Client: The target is bis(5'-nucleosyl)-tetraphosphatase [asymmetrical].

Target sequence: MPEIREKSCGIVLVNRGENDDSEVKFLLLHYPQGHFDFAKGHIEAGETELETAARELQEETGISEIEFYEGFREKISYQFRYEGKMIYKDVYFFIAETHETNVVLSHEHQGSGWFAYEEARKKITFDQSRKVLEKAHEYLVK

Starting nanobody, numbered sequentially along the chain: DVQLQASGGGSVQAGGSLRLSCVASQNSLKNYEVGWYRQVPGSQRERVALIRFSKITYAGSVEGRFTISRDNAKNSIYLQMNNLKPEDSAVYYCRARRLNPYWGQGTQVTVSS

Structure prediction before any mutation:
Amino acid sequence: MPEIREKSCGIVLVNRGENDDSEVKFLLLHYPQGHFDFAKGHIEAGETELETAARELQEETGISEIEFYEGFREKISYQFRYEGKMIYKDVYFFIAETHETNVVLSHEHQGSGWFAYEEARKKITFDQSRKVLEKAHEYLVK
Amino acid sequence: DVQLQASGGGSVQAGGSLRLSCVASQNSLKNYEVGWYRQVPGSQRERVALIRFSKITYAGSVEGRFTISRDNAKNSIYLQMNNLKPEDSAVYYCRARRLNPYWGQGTQVTVSS
Repeated sequence: MPEIREKSCGIVLVNRGENDDSEVKFLLLHYPQGHFDFAKGHIEAGETELETAARELQEETGISEIEFYEGFREKISYQFRYEGKMIYKDVYFFIAETHETNVVLSHEHQGSGWFAYEEARKKITFDQSRKVLEKAHEYLVK
Repeated sequence: DVQLQASGGGSVQAGGSLRLSCVASQNSLKNYEVGWYRQVPGSQRERVALIRFSKITYAGSVEGRFTISRDNAKNSIYLQMNNLKPEDSAVYYCRARRLNPYWGQGTQVTVSS
């Protein structure tokens, strides 16, 4: 059975703002295909999941000063056909915080934005990624 | 929910010191923004000290005299207050936040001349 498995890691990245009453904002990227989603990318040989997530974030956005939160690791899974093969893809998401709000996008992205929870939930294109945001929000409200 | 218990307040003469403590029950504070605030009757609550993303900030009126710290192993936040002045008299509240703020019950600090 020609089966390919791919693993990616991504970050639900938050910023708390400067003031006591500032809303927590979530980073979404506007991908070339038109969808909004979190920063993510393929794991490379020898990397841990967190190293992958941090590297992909830095490559896509220039953001490097982050702090990962404990106890959040959410998987999405999907499959697709490419060049006559079935590809099974898992993406593991973590939560991290940054004080860096200035995004320097790689040339492949159309844009980015920091959104409050409800706006982020509406902007995310894919249901599985929206569920990751919802679970991250549940974690953060505790 | 995070439940915070503040302690360590009391009466002291000007120039003295106090150490406030705040302990969280049931929840780790590791990834929380944490801080100390104070309030005198009839005034708004004032931020005194904050730890956010491993950065520490202080109100100008206490800088150099107060030190905030945390001990994640004891799930505790501290405020060391040195060279206290009568103007520092207030109820002091600890706060922890990821999204929703959680407040301690307050501890009274009274500084006499």

Consultant: All structures and binding effects here are predictions rather than measurements, so they may be mistaken.

Client: What does R52T/L99W/N100I do to the nanobody?

Consultant: It ranks worse than the start, which remains our reference, the best design so far. In the reference, R52 in CDR2 hydrogen-bonds to the target backbone at G17 and E18. In CDR3, L99 sits against the target's V24, H137, L140 and V141, while N100 only grazes V141. The new design has no reliable pose, and no single substitution can be blamed.

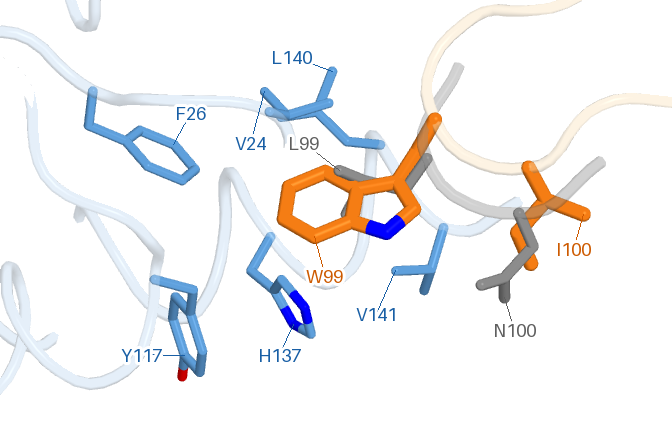
L99W and N100I near target V24, F26, H137, L140 and V141, with old side chains gray, new ones orange and target residues blue. Each close-up shows one of several predicted models, with close polar atoms joined by dashes; the text counts only contacts that most of the models share.

Client: What about K55Q in CDR2?

Consultant: The ranking is about the same, so the reference stays. Lysine and glutamine both just brush the target's H99, which suggests the lysine's charge contributes little.

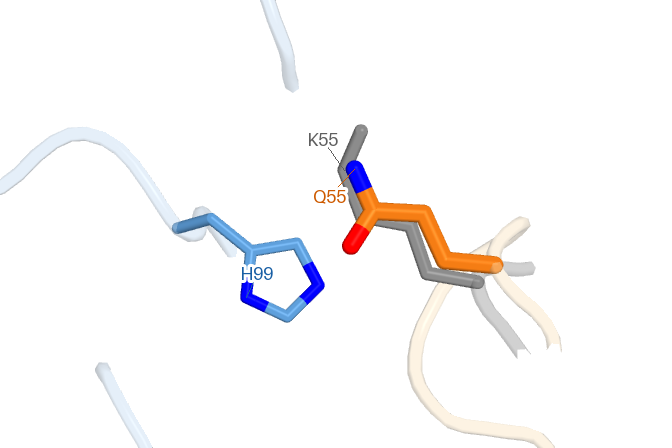
K55Q beside target H99.

Client: And F53R, in the same loop?

Consultant: That is expected to be a weaker binder. F53 lies against the target's E65, I66, E67, E97, T98 and H99, whereas arginine yields no trustworthy pose. The glutamates might seem to invite a positive charge, but nonpolar contact with this surface probably matters more.

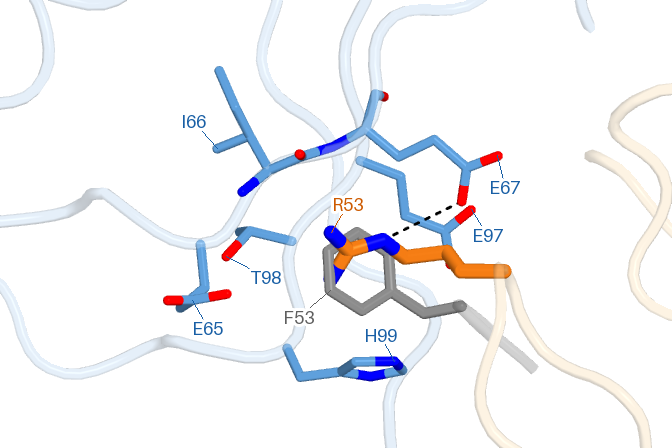
F53R among target E65, I66, E67, E97, T98 and H99.

Client: How does F53V compare?

Consultant: It also ranks worse than the reference, with no dependable pose. Valine is nonpolar but short and branched, so it probably cannot cover the surface that the phenyl ring does.

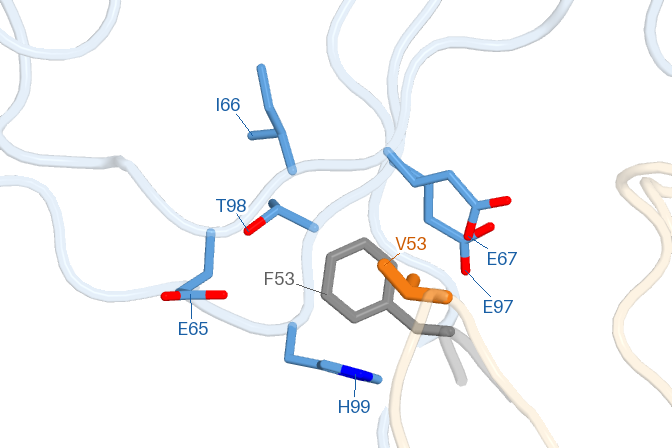
F53V with target E65, I66, E67, E97, T98 and H99.

Client: What happens with R98E in CDR3?

Consultant: We expect a weaker binder. R98 rests against the target's Y69 and Y139, and hydrogen-bonds to Y139 and to the backbone of Y139 and K142. With glutamate, the binder's placement is uncertain. A shorter, negative side chain cannot donate hydrogen bonds to backbone carbonyls, which may explain the loss.

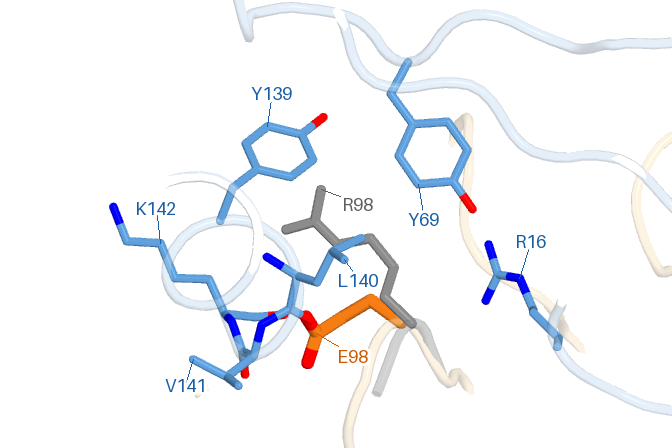
R98E laid onto the earlier design's pose, near target Y69, Y139 and K142.

Client: And Y32F in CDR1?

Consultant: It ranks about level with the reference and is not kept. Tyrosine hydrogen-bonds to the backbone of the target's K142, while phenylalanine only skims R16 and K142. The binder's F53 also loses touch with target E65. The hydroxyl appears dispensable here.

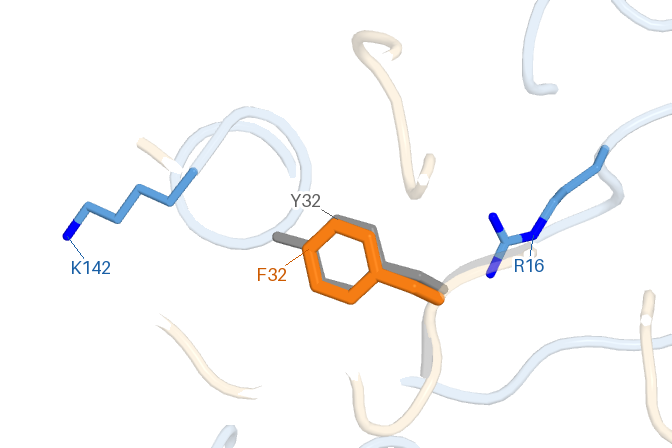
Y32F near target R16 and K142.

Client: What does E33G do, next door?

Consultant: This design ranks better and becomes the reference. E33 lies against the target's R16, whereas glycine makes no lasting contact. Around it, the binder's N31, Y32 and L50 gain contact with target E70, K142 and D20, respectively. Meanwhile, N31 loses its backbone hydrogen bond to R16, and framework Y37 lets go of D20. Removing the side chain may let the loops settle differently, though the contacts don't clearly explain the gain.

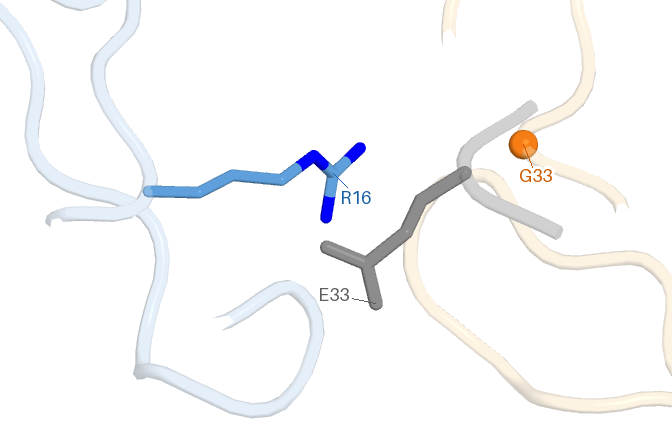
E33G beside target R16.

Client: What about L99Q?

Consultant: It ranks worse than the new reference. Glutamine keeps leucine's backbone hydrogen bond with the target's L140 and still touches L140 and V141, but loses V24. Nearby, the binder's R98 trades contact with target L140 for Y69, and R97 gains a hydrogen bond to the target's D21 backbone. A polar amide probably suits this greasy patch poorly.

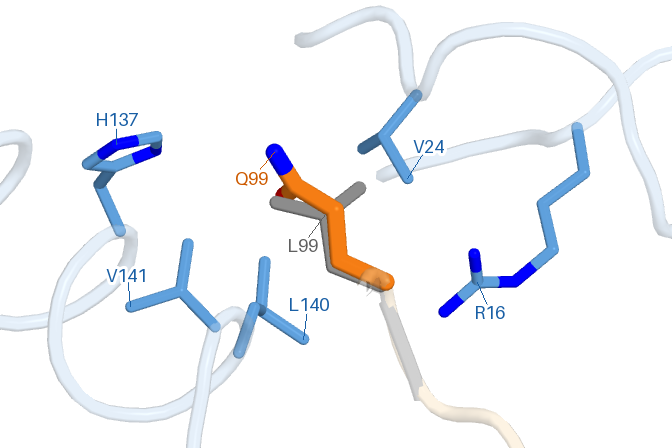
L99Q with target R16, V24, H137, L140 and V141.

Client: And L50P in CDR2?

Consultant: A far weaker binder is expected. L50 leans on the target's D20, and the proline design has no credible pose. Proline restricts the backbone and lacks an amide hydrogen, so it may distort the strand leading into the loop.

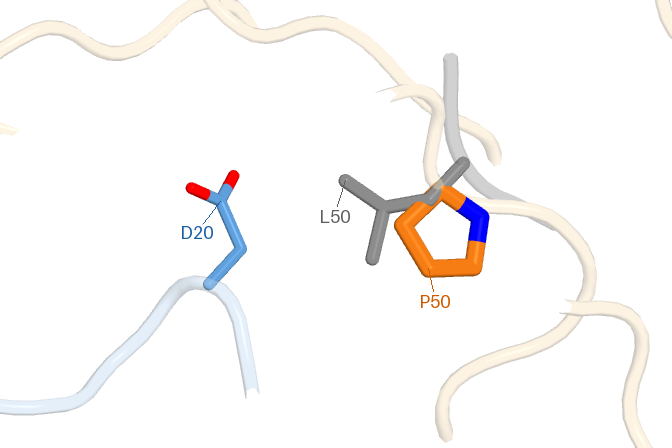
L50P beside target D20.

Client: How does L99V fare?

Consultant: Valine ranks worse, and its pose is unresolved. It retains leucine's nonpolar character but is shorter, so it may not reach far enough across the target's V24, L140 and V141.

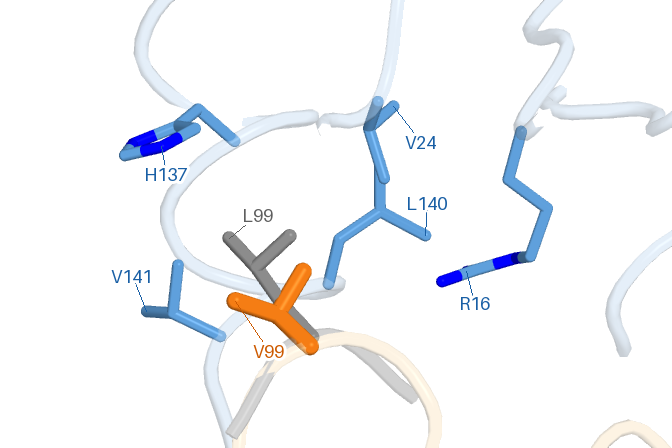
L99V with target R16, V24, H137, L140 and V141.

Client: What about S28I/Y32F/F53R together?

Consultant: The combination ranks far worse, with no reliable pose. In the reference, S28 in CDR1 makes no stable contact, Y32 binds the target's K142, and F53 now lies against target E67, Y69 and E97. Given the earlier single substitutions, F53R is the likeliest cause, though it is not isolated here.

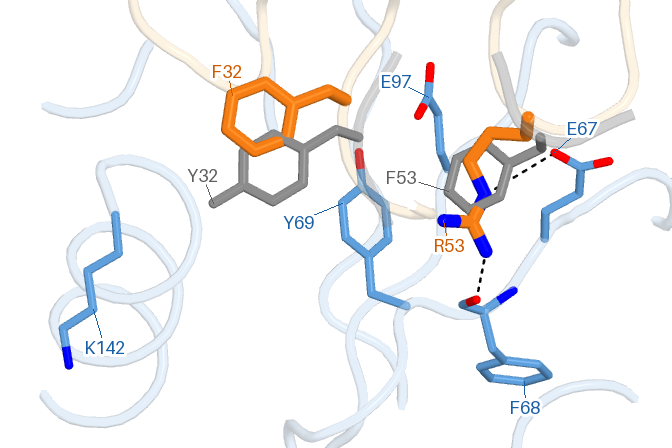
F53R and Y32F with target E67, F68, Y69, E97 and K142.

Client: And K55R?

Consultant: It is expected to be a stronger binder and takes over as the reference. Lysine by now rests against the target's H99, and arginine keeps that contact while adding a hydrogen bond. The binder's N100 also settles against target V141. Since glutamine made little difference earlier, arginine's reach and hydrogen-bonding geometry probably matter more than charge alone.

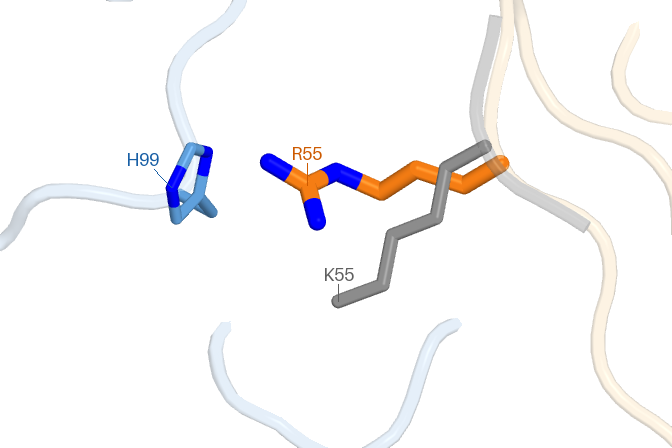
K55R beside target H99.

Client: What does Y32I/S54K give?

Consultant: A design that ranks far worse and cannot be placed with confidence. Y32 touches the target's K142 and bonds to its backbone, while S54 in CDR2 only brushes target E67. Losing the aromatic ring or crowding position 54 could be responsible, but we cannot separate them.

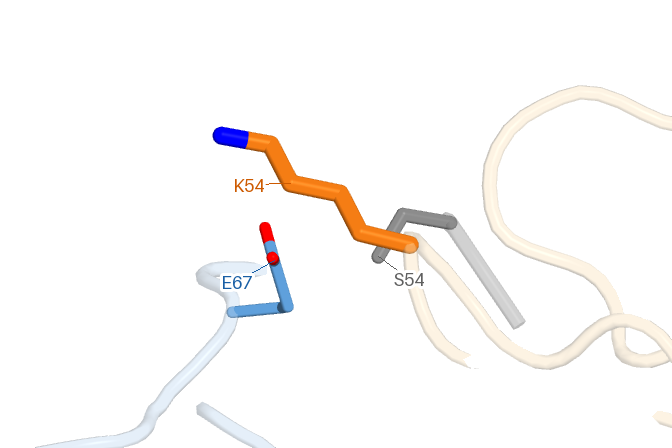
S54K beside target E67.

Client: How about S28F/N31D/L99F?

Consultant: This ranks better, and all three substitutions carry into the reference. Position 28 makes no persistent contact before or after. D31 keeps asparagine's contact with the target's Y69, but exchanges a hydrogen bond to the E70 backbone for bonds to R16 and Y139. F99 gives up leucine's backbone bond with target L140, yet extends the contact from V24, L140 and V141 to F26 and H137. Elsewhere, the binder's R47 and L50 meet target N19, while R95 loses a salt bridge with target D21. Fuller coverage of the hydrophobic patch is a plausible contributor, but the credit is shared.

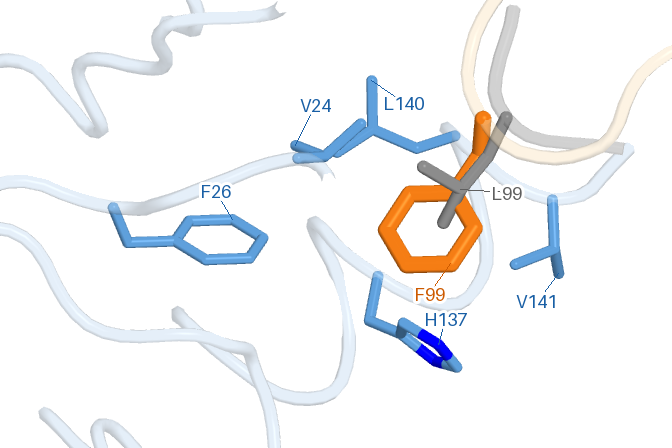
L99F among target V24, F26, H137, L140 and V141.

Client: What happens with R98N?

Consultant: We expect a far weaker binder. Arginine hydrogen-bonds to the target backbone at Y139, L140 and K142. Asparagine still touches L140, but bonds to target R16 and Y69 instead. The binder's R52 and R97 lose hydrogen bonds too. Together with R98E, this suggests the position needs a long hydrogen-bond donor that reaches the end of the target's C-terminal helix.

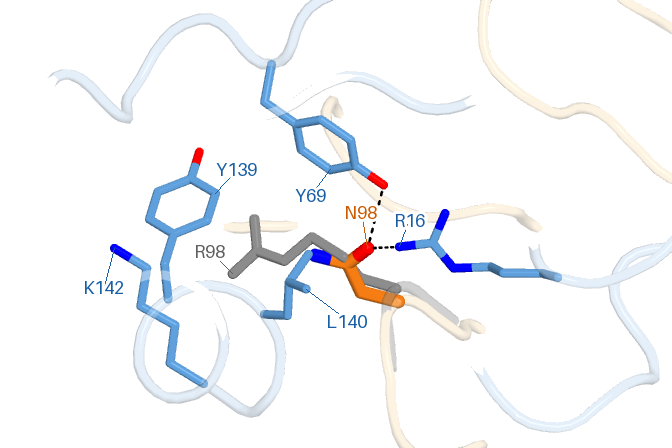
R98N with target R16, Y69, Y139, L140 and K142.

Client: And L29R/F53M?

Consultant: The pair ranks better and becomes the reference. Position 29 in CDR1 only grazes the target's Y139 with either side chain, and methionine preserves phenylalanine's contacts with target E67, Y69 and E97. The binder's S54 gains hydrogen bonds to E67 and D31 closes against Y139, while R52 loses bonds to target G17 and H99. Flexible methionine may let CDR2 sit more snugly, but its effect cannot be separated from that of L29R.

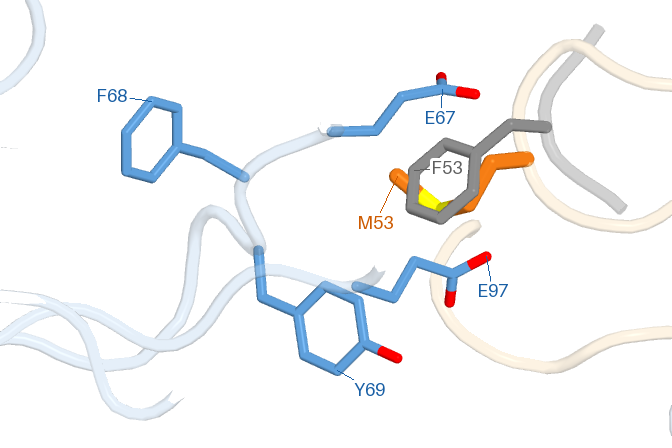
F53M with target E67, F68, Y69 and E97.

Client: What about D31T/R97P/F99R?

Consultant: It ranks far worse, with no convincing pose. In the reference, D31 hydrogen-bonds to the target's Y139, and F99 covers the hydrophobic patch. The binder's R97 forms a salt bridge with target D20 and bonds to the backbone of D20 and S22, despite lying near the like-charged R16. Proline cannot make those side-chain bonds, and arginine at 99 would put a charge on a greasy surface. Any of the three could contribute.

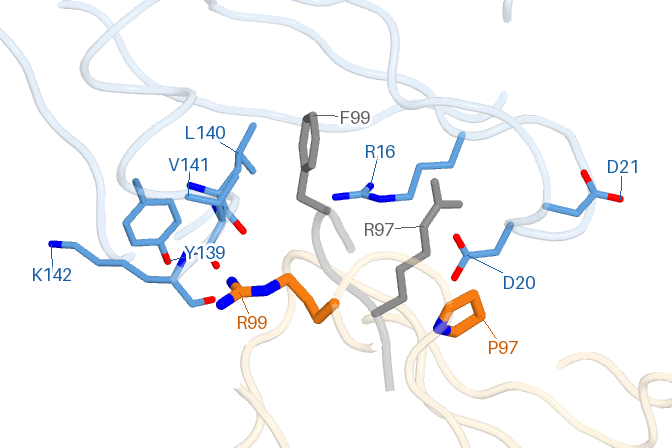
F99R and R97P laid onto the earlier design's pose, with target R16, D20, D21, L140 and V141.

Client: Which design is best overall?

Consultant: The one carrying S28F/L29R/N31D/E33G/F53M/K55R/L99F. It ranks far better than the start, and its interface is predicted with confidence.

Its sequence is: DVQLQASGGGSVQAGGSLRLSCVASQNFRKDYGVGWYRQVPGSQRERVALIRMSRITYAGSVEGRFTISRDNAKNSIYLQMNNLKPEDSAVYYCRARRFNPYWGQGTQVTVSS

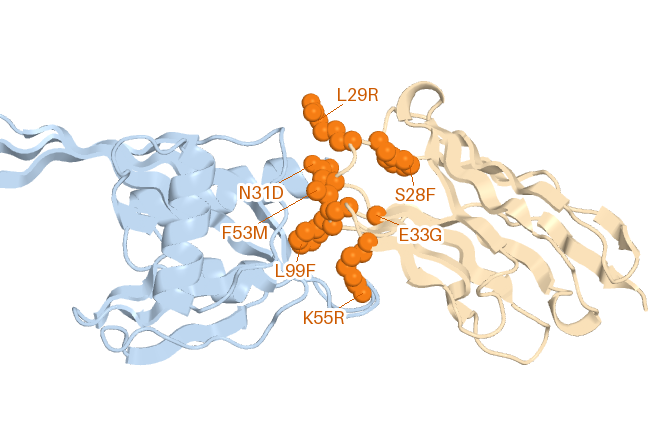
The final complex, with the target pale blue, the binder pale orange and side chains that differ from the start as orange spheres.

Client: So what does this target want from a binder?

Consultant: The predictions favor a CDR3 with arginine at 98, bonding to the target backbone at Y139, L140 and K142, and a sizable hydrophobic residue at 99, leucine or phenylalanine, on the patch around target V24, L140 and V141. In the final model, the binder's R52, R95 and R97 also form salt bridges with target D20.

In CDR2, they favor a large nonpolar side chain at 53, phenylalanine or methionine, against target E67, Y69 and E97, and arginine at 55 beside target H99. In CDR1, glycine is preferred to glutamate at 33, and either tyrosine or phenylalanine is tolerated at 32. The binder's K30 pairs with target E70 and D31 with Y139, though neither contribution is isolated.

They argue against proline at 50, arginine or valine at 53, glutamate or asparagine at 98, and short or polar side chains at 99. Even beside the target's glutamates, nonpolar fit appears to count for more than an opposite charge.